Fitting a helical minibinder to a Thalassospira DUF2384 protein

The site on this target, a DUF2384 domain-containing protein from Thalassospira, posed a problem of mixed chemistry. Its helices displayed leucine, isoleucine and tyrosine side chains among arginines and acids, so the 67-residue minibinder had to cover a greasy surface while accommodating charges of both signs.

Target sequence: SPGKWRGAQRPNYRGRVNVDQMLRLSALIGIYRCLELYFDTPIARSWILLPNQGPLFAGDKPVERMIDRGLPYMLSVRHYLEDRLEGS

Starting binder: EKPRRIIRQIIEALEPILEDLEKDSSSNPKKKSKISELKEIIKAFKELLDIGISDEEFSDIIRDLKQ

The predicted pose of the binder on its target:
Amino acid sequence: SPGKWRGAQRPNYRGRVNVDQMLRLSALIGIYRCLELYFDTPIARSWILLPNQGPLFAGDKPVERMIDRGLPYMLSVRHYLEDRLEGS
Amino acid sequence: EKPRRIIRQIIEALEPILEDLEKDSSSNPKKKSKISELKEIIKAFKELLDIGISDEEFSDIIRDLKQ
């Protein structure tokens, strides 16, 4: 596996955004990157608001489940979308 | 600038959702907790834009899940 390297100091934003928030932001950013690759802009923007019959959503709006369940679920949604991109 | 555009799109998608939740006349305490959480997420994205993080910093945020 590739080696891991990190510096002793973090960028300037660490005083304003803690690690837990960064993980939440990373999950949402990853989700939207996948959506932009899958869909035209109007659908990508609204996807989290549309009821979804897929296995993670069971007819609910993705955004409602993400708010209700928090970070672990948000990461599951990101991974689900990334897997679908690989399956083309 | 693609990373900043993505952050702006997320904020634009989340703000109407927050507005709708806040207009709900329900006094459900669990709903109030979720509204507060969503506000913090939106605020964090706005702070990332305000700070002006570099493209490398943005890529590190995205890549931190490879552990």
């Amino acid at each position: 596996s590739p080696g891991k390297w990190r510096g002793a100091q973090r960028p300037n934003y660490r005083g304003r955004v803690n690690v837990d928030q960064m993980l939440r932001l990373s999950a949402l950013i990853g989700i939207y990157r996948c959506l932009e690759l899958y869909f035209d802009t109007p659908i990508a923007r609204s996807w989290i608001l549309l009821p979804n019959q897929g296995p993670l959503f069971a007819g609910d709006k993705p955004v409602e489940r993400m708010i209700d369940r928090g970070l672990p679920y948000m990461l599951s949604v990101r991974h689900y979308l990334e897997d679908r991109l690989e399956g083309s | 600038e693609k990373p900043r555009r993505i952050i702006r799109q997320i904020i634009e998608a989340l703000e109407p959702i927050l507005e709708d939740l806040e207009k709900d006349s329900s006094s459900n305490p669990k709903k109030k907790s979720k509204i507060s959480e969503l506000k913090e997420i939106i605020k964090a994205f706005k702070e990332l834009l305000d700070i002006g993080i570099s493209d490398e910093e943005f890529s590190d945020i995205i890549r931190d899940l490879k552990q």

Every structure and every verdict on binding here came from computation, and none was measured.

In the starting model, binder I6, I10 and F45 gathered around target I29, with salt bridges farther out to target R24, E36 and R45. Each round made replacements in the current lead, the best binder up to that point, and they were carried forward only if the prediction improved.

1. The first replacement was I61M, in binder helix 3, where the isoleucine lay against target Y13, M22 and S26, with a backbone hydrogen bond to S26. Predicted binding afterward was essentially unchanged. Methionine kept Y13 and M22, while binder I62 took up contact with S26, which may have offset the loss.

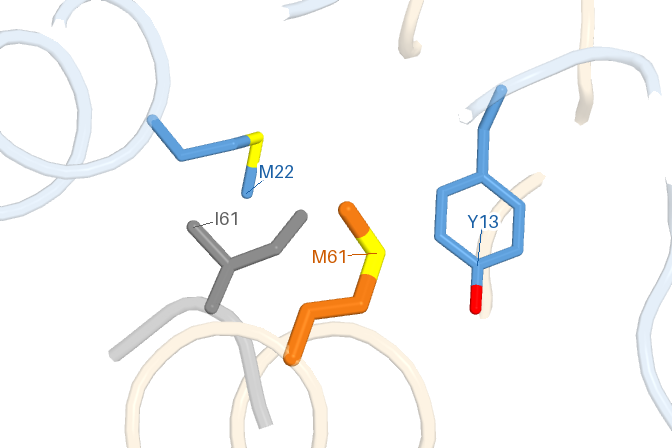
I61M beside target Y13 and M22, with the old binder laid onto the new pose, the old side chain gray, the new one orange and target residues blue. Throughout, dashed lines are the polar contacts of just the one model drawn; the text goes by what most predictions agree on, which may be fewer bonds.

2. E47Q and L48Y came together in helix 2, where the glutamate grazed target R16 and the leucine rested on target Y13. This variant was a worse predicted binder than the current lead. It could not be placed reliably on the target, and the effects of the lost charge and the bulkier ring could not be separated.

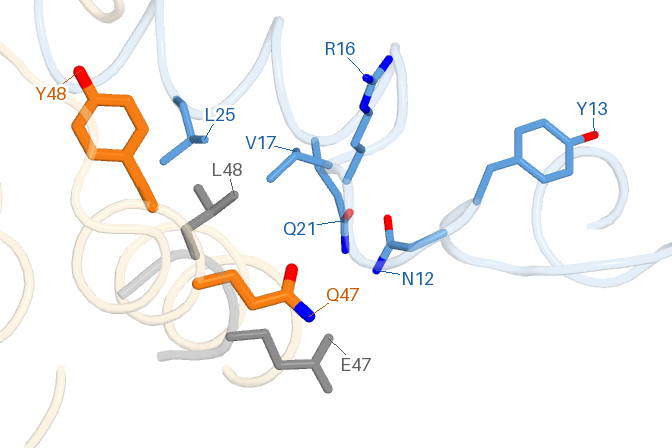
L48Y and E47Q near target Y13, R16, V17 and L25.

3. E40H and E47G replaced two helix 2 glutamates that lightly brushed target Q21 and R16, respectively. The calculation marked this as probably a worse binder. No dependable pose emerged to explain it, although glycine tends to destabilize helices, and shedding two acids may have been costly beside the target's arginines.

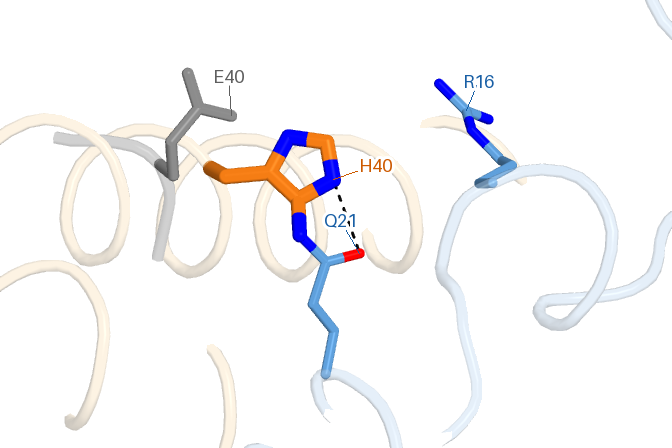
E40H with target R16 and Q21.

4. E57R reversed the charge of a helix 3 residue that leaned on target Y13. This binder was expected to bind less avidly than the current lead. Its placement was uncertain, but target R10 and R14 flank Y13 in sequence, so an acid plausibly suited that neighborhood better.

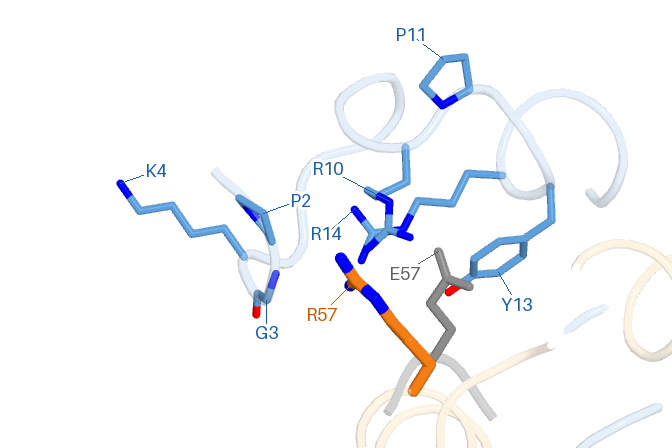
E57R with target K4, R10, Y13 and R14.

5. K34R changed a helix 2 lysine that touched target I67 and D68 and hydrogen-bonded to the I67 backbone. With it, the modelled binder gripped the target better and became the current lead. Arginine stayed against I67 and formed salt bridges to target E64 and D68, probably because its broad guanidinium group could span both acids. Binder E37 and L38 also settled onto I67.

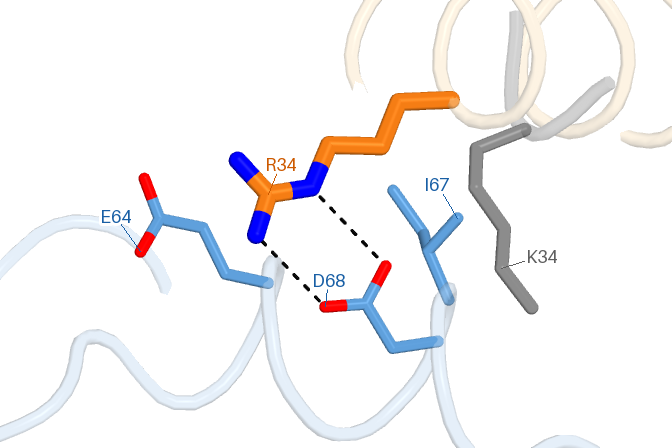
K34R with target E64, I67 and D68.

6. K66P altered the binder's tail, where the lysine only skimmed target R78 and E82. With proline included, the binder was predicted to track the current lead closely. Proline met target L23, and binder E40 gained a hydrogen bond to target Q21, apparently without net benefit.

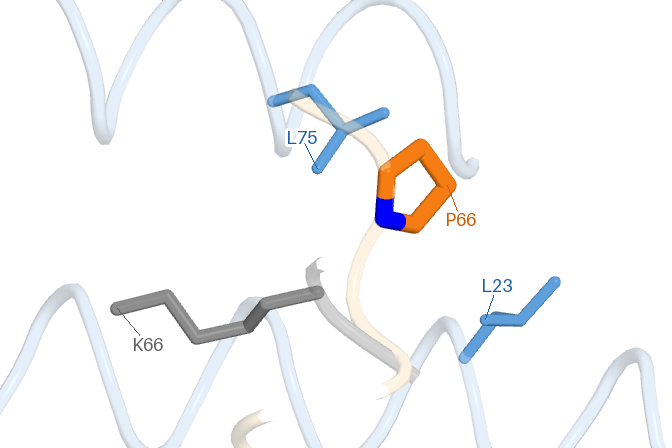
K66P with target L23 and L75, the old binder superimposed on the new pose.

7. This round combined R34K, F45W and I61Y. The arginine had bridged target E64 and D68, the phenylalanine had covered target L25, L28 and I29, and the isoleucine had touched target Y13 and M22. Predicted binding after these replacements fell sharply. There was no trustworthy pose; larger rings may have crowded the interface as the arginine's advantage was removed, but no single replacement could be blamed.

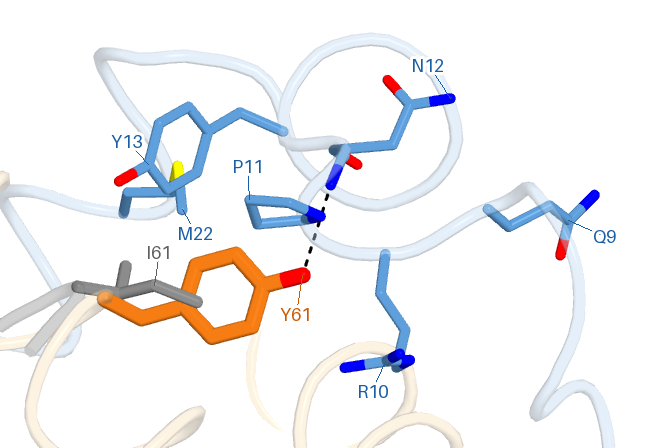
I61Y with target residues including P11, Y13 and M22.

8. E47D shortened a glutamate that, in the current lead, lay along target R16 and formed a salt bridge with it. The variant was computed to be a worse binder. Aspartate held no lasting contact, and binder L38 left target I67. Since the charge was the same, the missing reach was the likely cause.

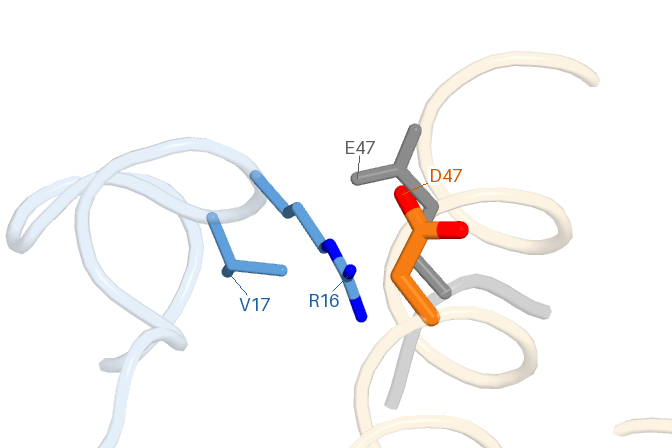
E47D with target R16 and V17.

9. I10L changed a helix 1 residue seated against target L28, I29 and Y32. The prediction was of a probably better binder, and the replacement was kept. Leucine touched the same three residues, while binder I6 and Q9 gained packing against Y32 and Q9 lost its hydrogen bond to target E36. Moving the side-chain branch away from the backbone may have let the helix sit more snugly.

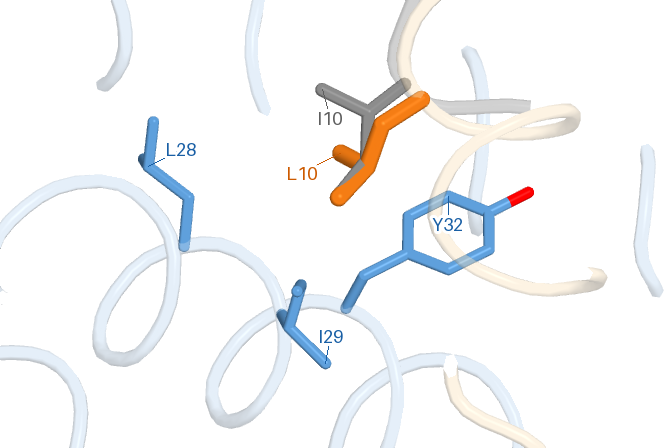
I10L with target L28, I29 and Y32.

10. E57Y put an aromatic ring in place of a glutamate that by now had no persistent target contact. The binder was expected to bind far less avidly than the current lead. With no reliable pose, contacts could not explain this. Both tyrosine and the earlier arginine removed a negative charge, suggesting a role in longer-range attraction or in the binder's own stability.

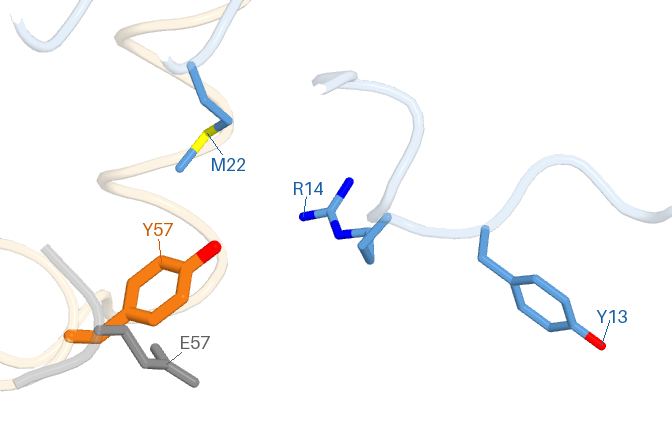
E57Y with target Y13, R14 and M22.

11. A13I in helix 1 came with D60E and I62V in helix 3. The alanine scarcely reached target R45, the aspartate had no regular partner, and the isoleucine touched target S26. With all three, the binder gripped better in the model, and all were carried forward. Binder I13 packed against target Y32, R45 and L49, while E60 stayed free and V62 kept S26. Filling the space above the alanine was the likeliest benefit, though it was not tested alone.

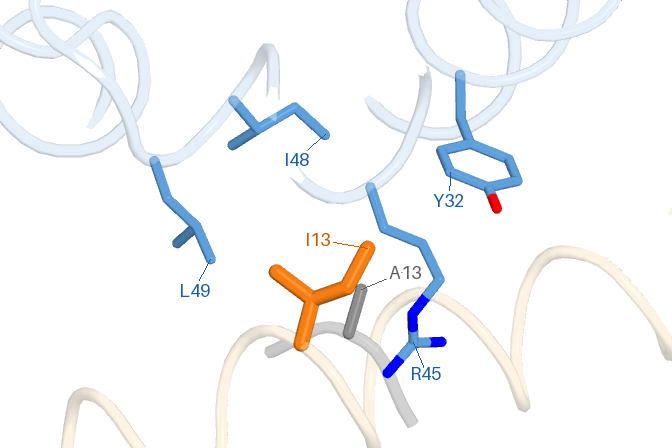
A13I with target Y32, R45, I48 and L49.

12. D20R reversed a helix 1 charge that made no sustained contact with the target. Carrying it, the binder was predicted to keep pace with the current lead. Arginine found no steady partner either, consistent with a position outside the interface.

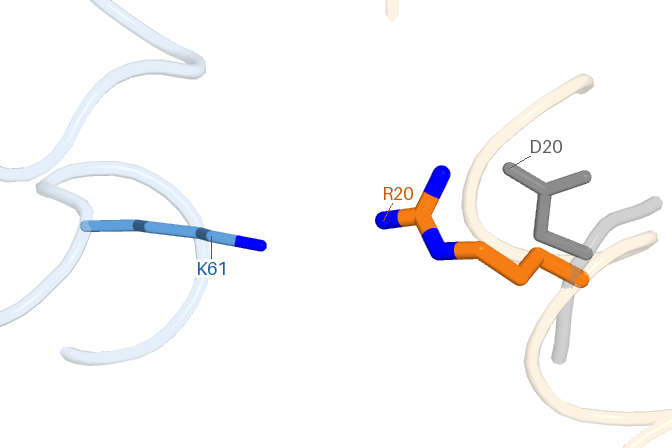
D20R with target K61.

13. E1M, E47I and I61F were tried together. Binder E1 had been free, E47 paired with target R16, and I61 touched target Y13 and M22. Computed binding afterward was about the same, and none was kept. Methionine grazed target R33 and E36, isoleucine lay against target R16 and V17, and phenylalanine retained only M22. Nonpolar packing at position 47 may have made up for the salt bridge, although the other replacements could also have compensated.

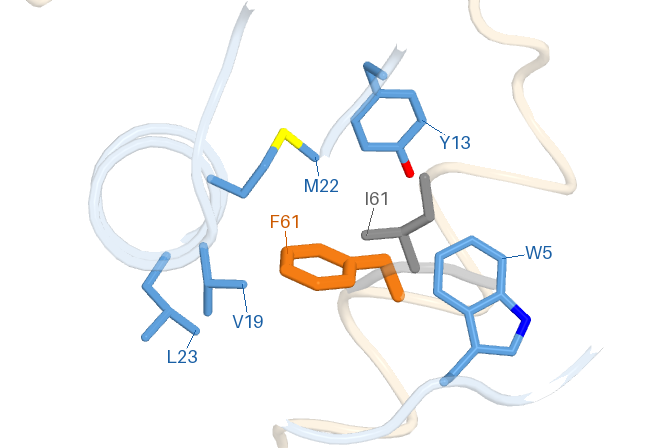
I61F with target Y13, V19, M22 and L23.

14. E47K alone replaced the same glutamate paired with target R16. This variant was a far worse predicted binder than the current lead. Lysine reached the R16 backbone and target V17, but the salt bridge vanished, as did another from binder D50 to R16. A positive charge beside that arginine probably disrupted both pairings.

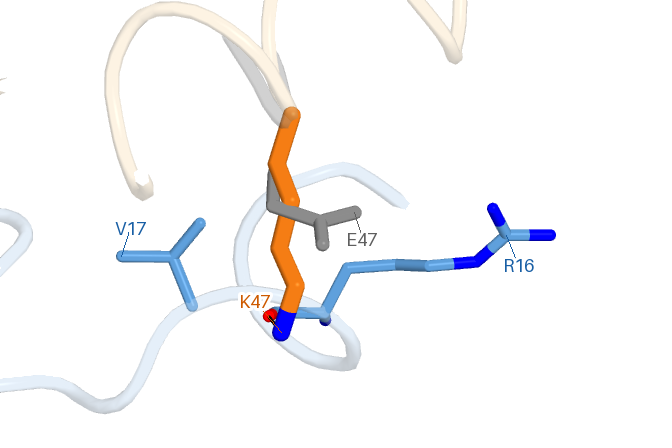
E47K with target R16 and V17.

15. I53L changed the loop between helices 2 and 3, where the isoleucine had no stable hold on the target. It was computed to be probably a neutral change. The new leucine and binder L48 both met target Y13, but packing elsewhere slipped, including binder F58 on target M22, so gains and losses may have cancelled.

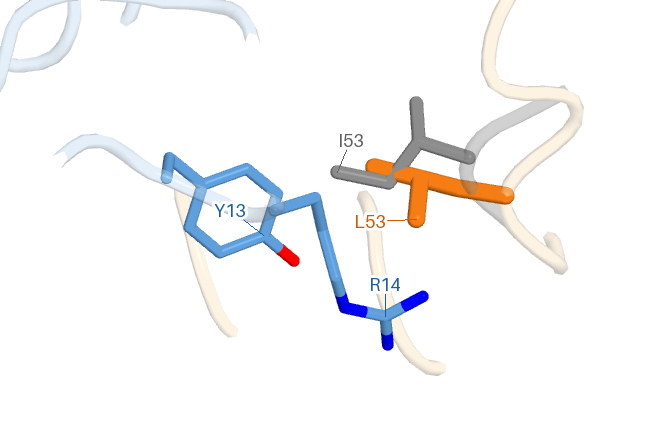
I53L with target Y13 and R14.

16. F45W and F58Q replaced two phenylalanines, the first on target L25, L28 and I29, the second on target M22, S26 and I29. The binder was expected to bind much less avidly than the current lead. The pose shifted: tryptophan lay against target Y13, V17 and L25, and glutamine made no steady contact. Losing both rings from I29 probably hurt, although each replacement's share was unresolved.

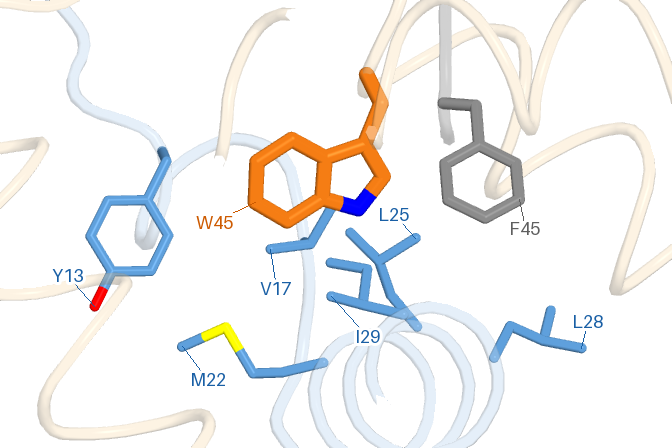
F45W with target Y13, V17, L25, L28 and I29.

17. This round joined R5K, E37M and A44V. The arginine and glutamate had formed salt bridges with target E36 and R24, respectively, and the alanine sat against target Q21 and L25. With these replacements, the predicted grip was far worse. Lysine disengaged, methionine touched R24 without a charge to pair with it, and valine met target V17 and L25. Binder D50 also lost target R16, so broken salt bridges were a plausible cause, though valine's bulk could have contributed.

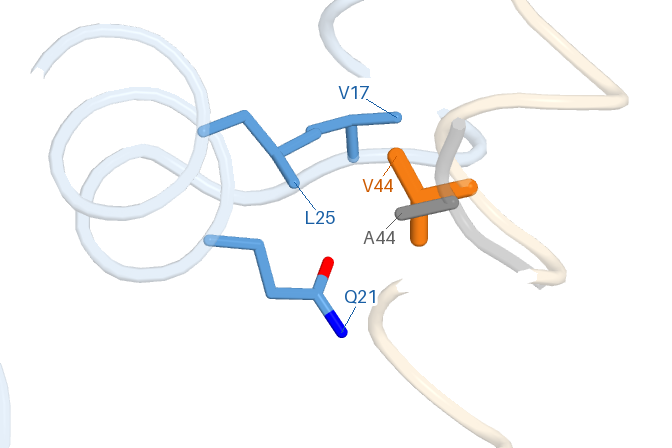
A44V with target V17, Q21 and L25.

18. I41L and L65P changed a helix 2 isoleucine on target L28 and a tail leucine on target V19 and L23. With both included, the binder was predicted to outbind the current lead, and both were kept. Leucine retained L28, proline made no lasting contact, and binder I13 and I61 gained target I48 and S26, respectively, while binder F58 lost some packing. A subtle reseating may have helped, but the contacts gave no clear explanation.

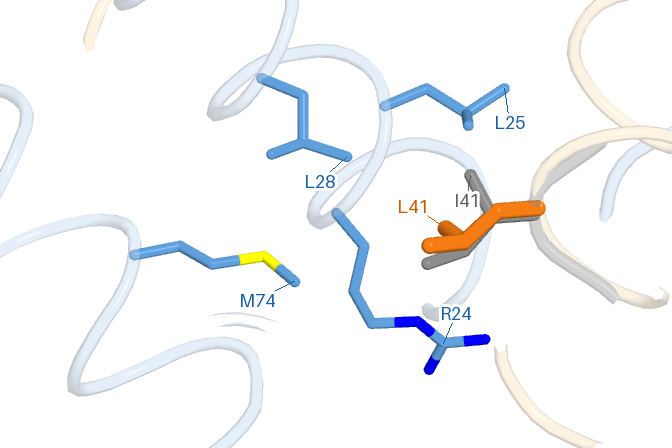
I41L with target R24, L25, L28 and M74.

The design from round 18 was the best overall, with predicted binding far better than at the start and a confidently modelled interface. It carried I10L, A13I, K34R, I41L, D60E, I62V and L65P.

Final binder: EKPRRIIRQLIEILEPILEDLEKDSSSNPKKKSRISELKELIKAFKELLDIGISDEEFSEIVRDPKQ

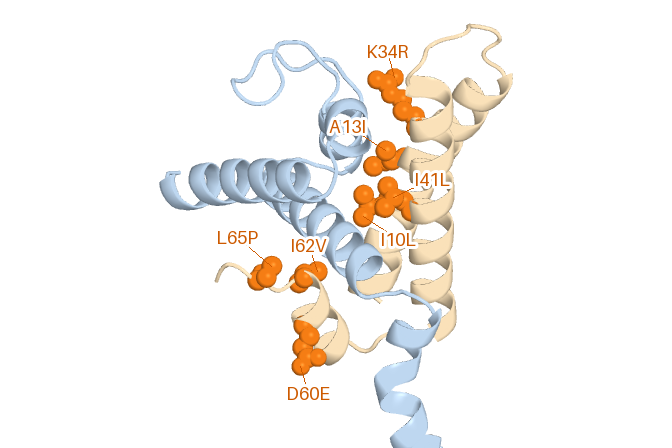
The final complex, with the target pale blue, the binder pale orange and side chains that differ from the start as orange spheres.

For this target, the predictions favored a closely fitted nonpolar center: binder L10, L41, F45 and F58 over the patch formed by target L25, L28, I29 and Y32, extended by binder I13 toward target I48 and L49. Leucine at position 10 helped on its own, whereas I13 and L41 were supported only in combinations. Position 61 tolerated methionine and, alongside other replacements, phenylalanine.

Around that center, they favored long, complementary charges: arginine at binder position 34 facing target E64 and D68, and glutamate at 47 facing target R16. Less direct evidence supported keeping binder R5 and E37 opposite target E36 and R24. They disfavored aspartate or lysine at 47, and giving up the glutamate at 57 even when it seemed to touch nothing. Tryptophan at 45 also looked best avoided, since both combinations containing it were predicted to bind far worse.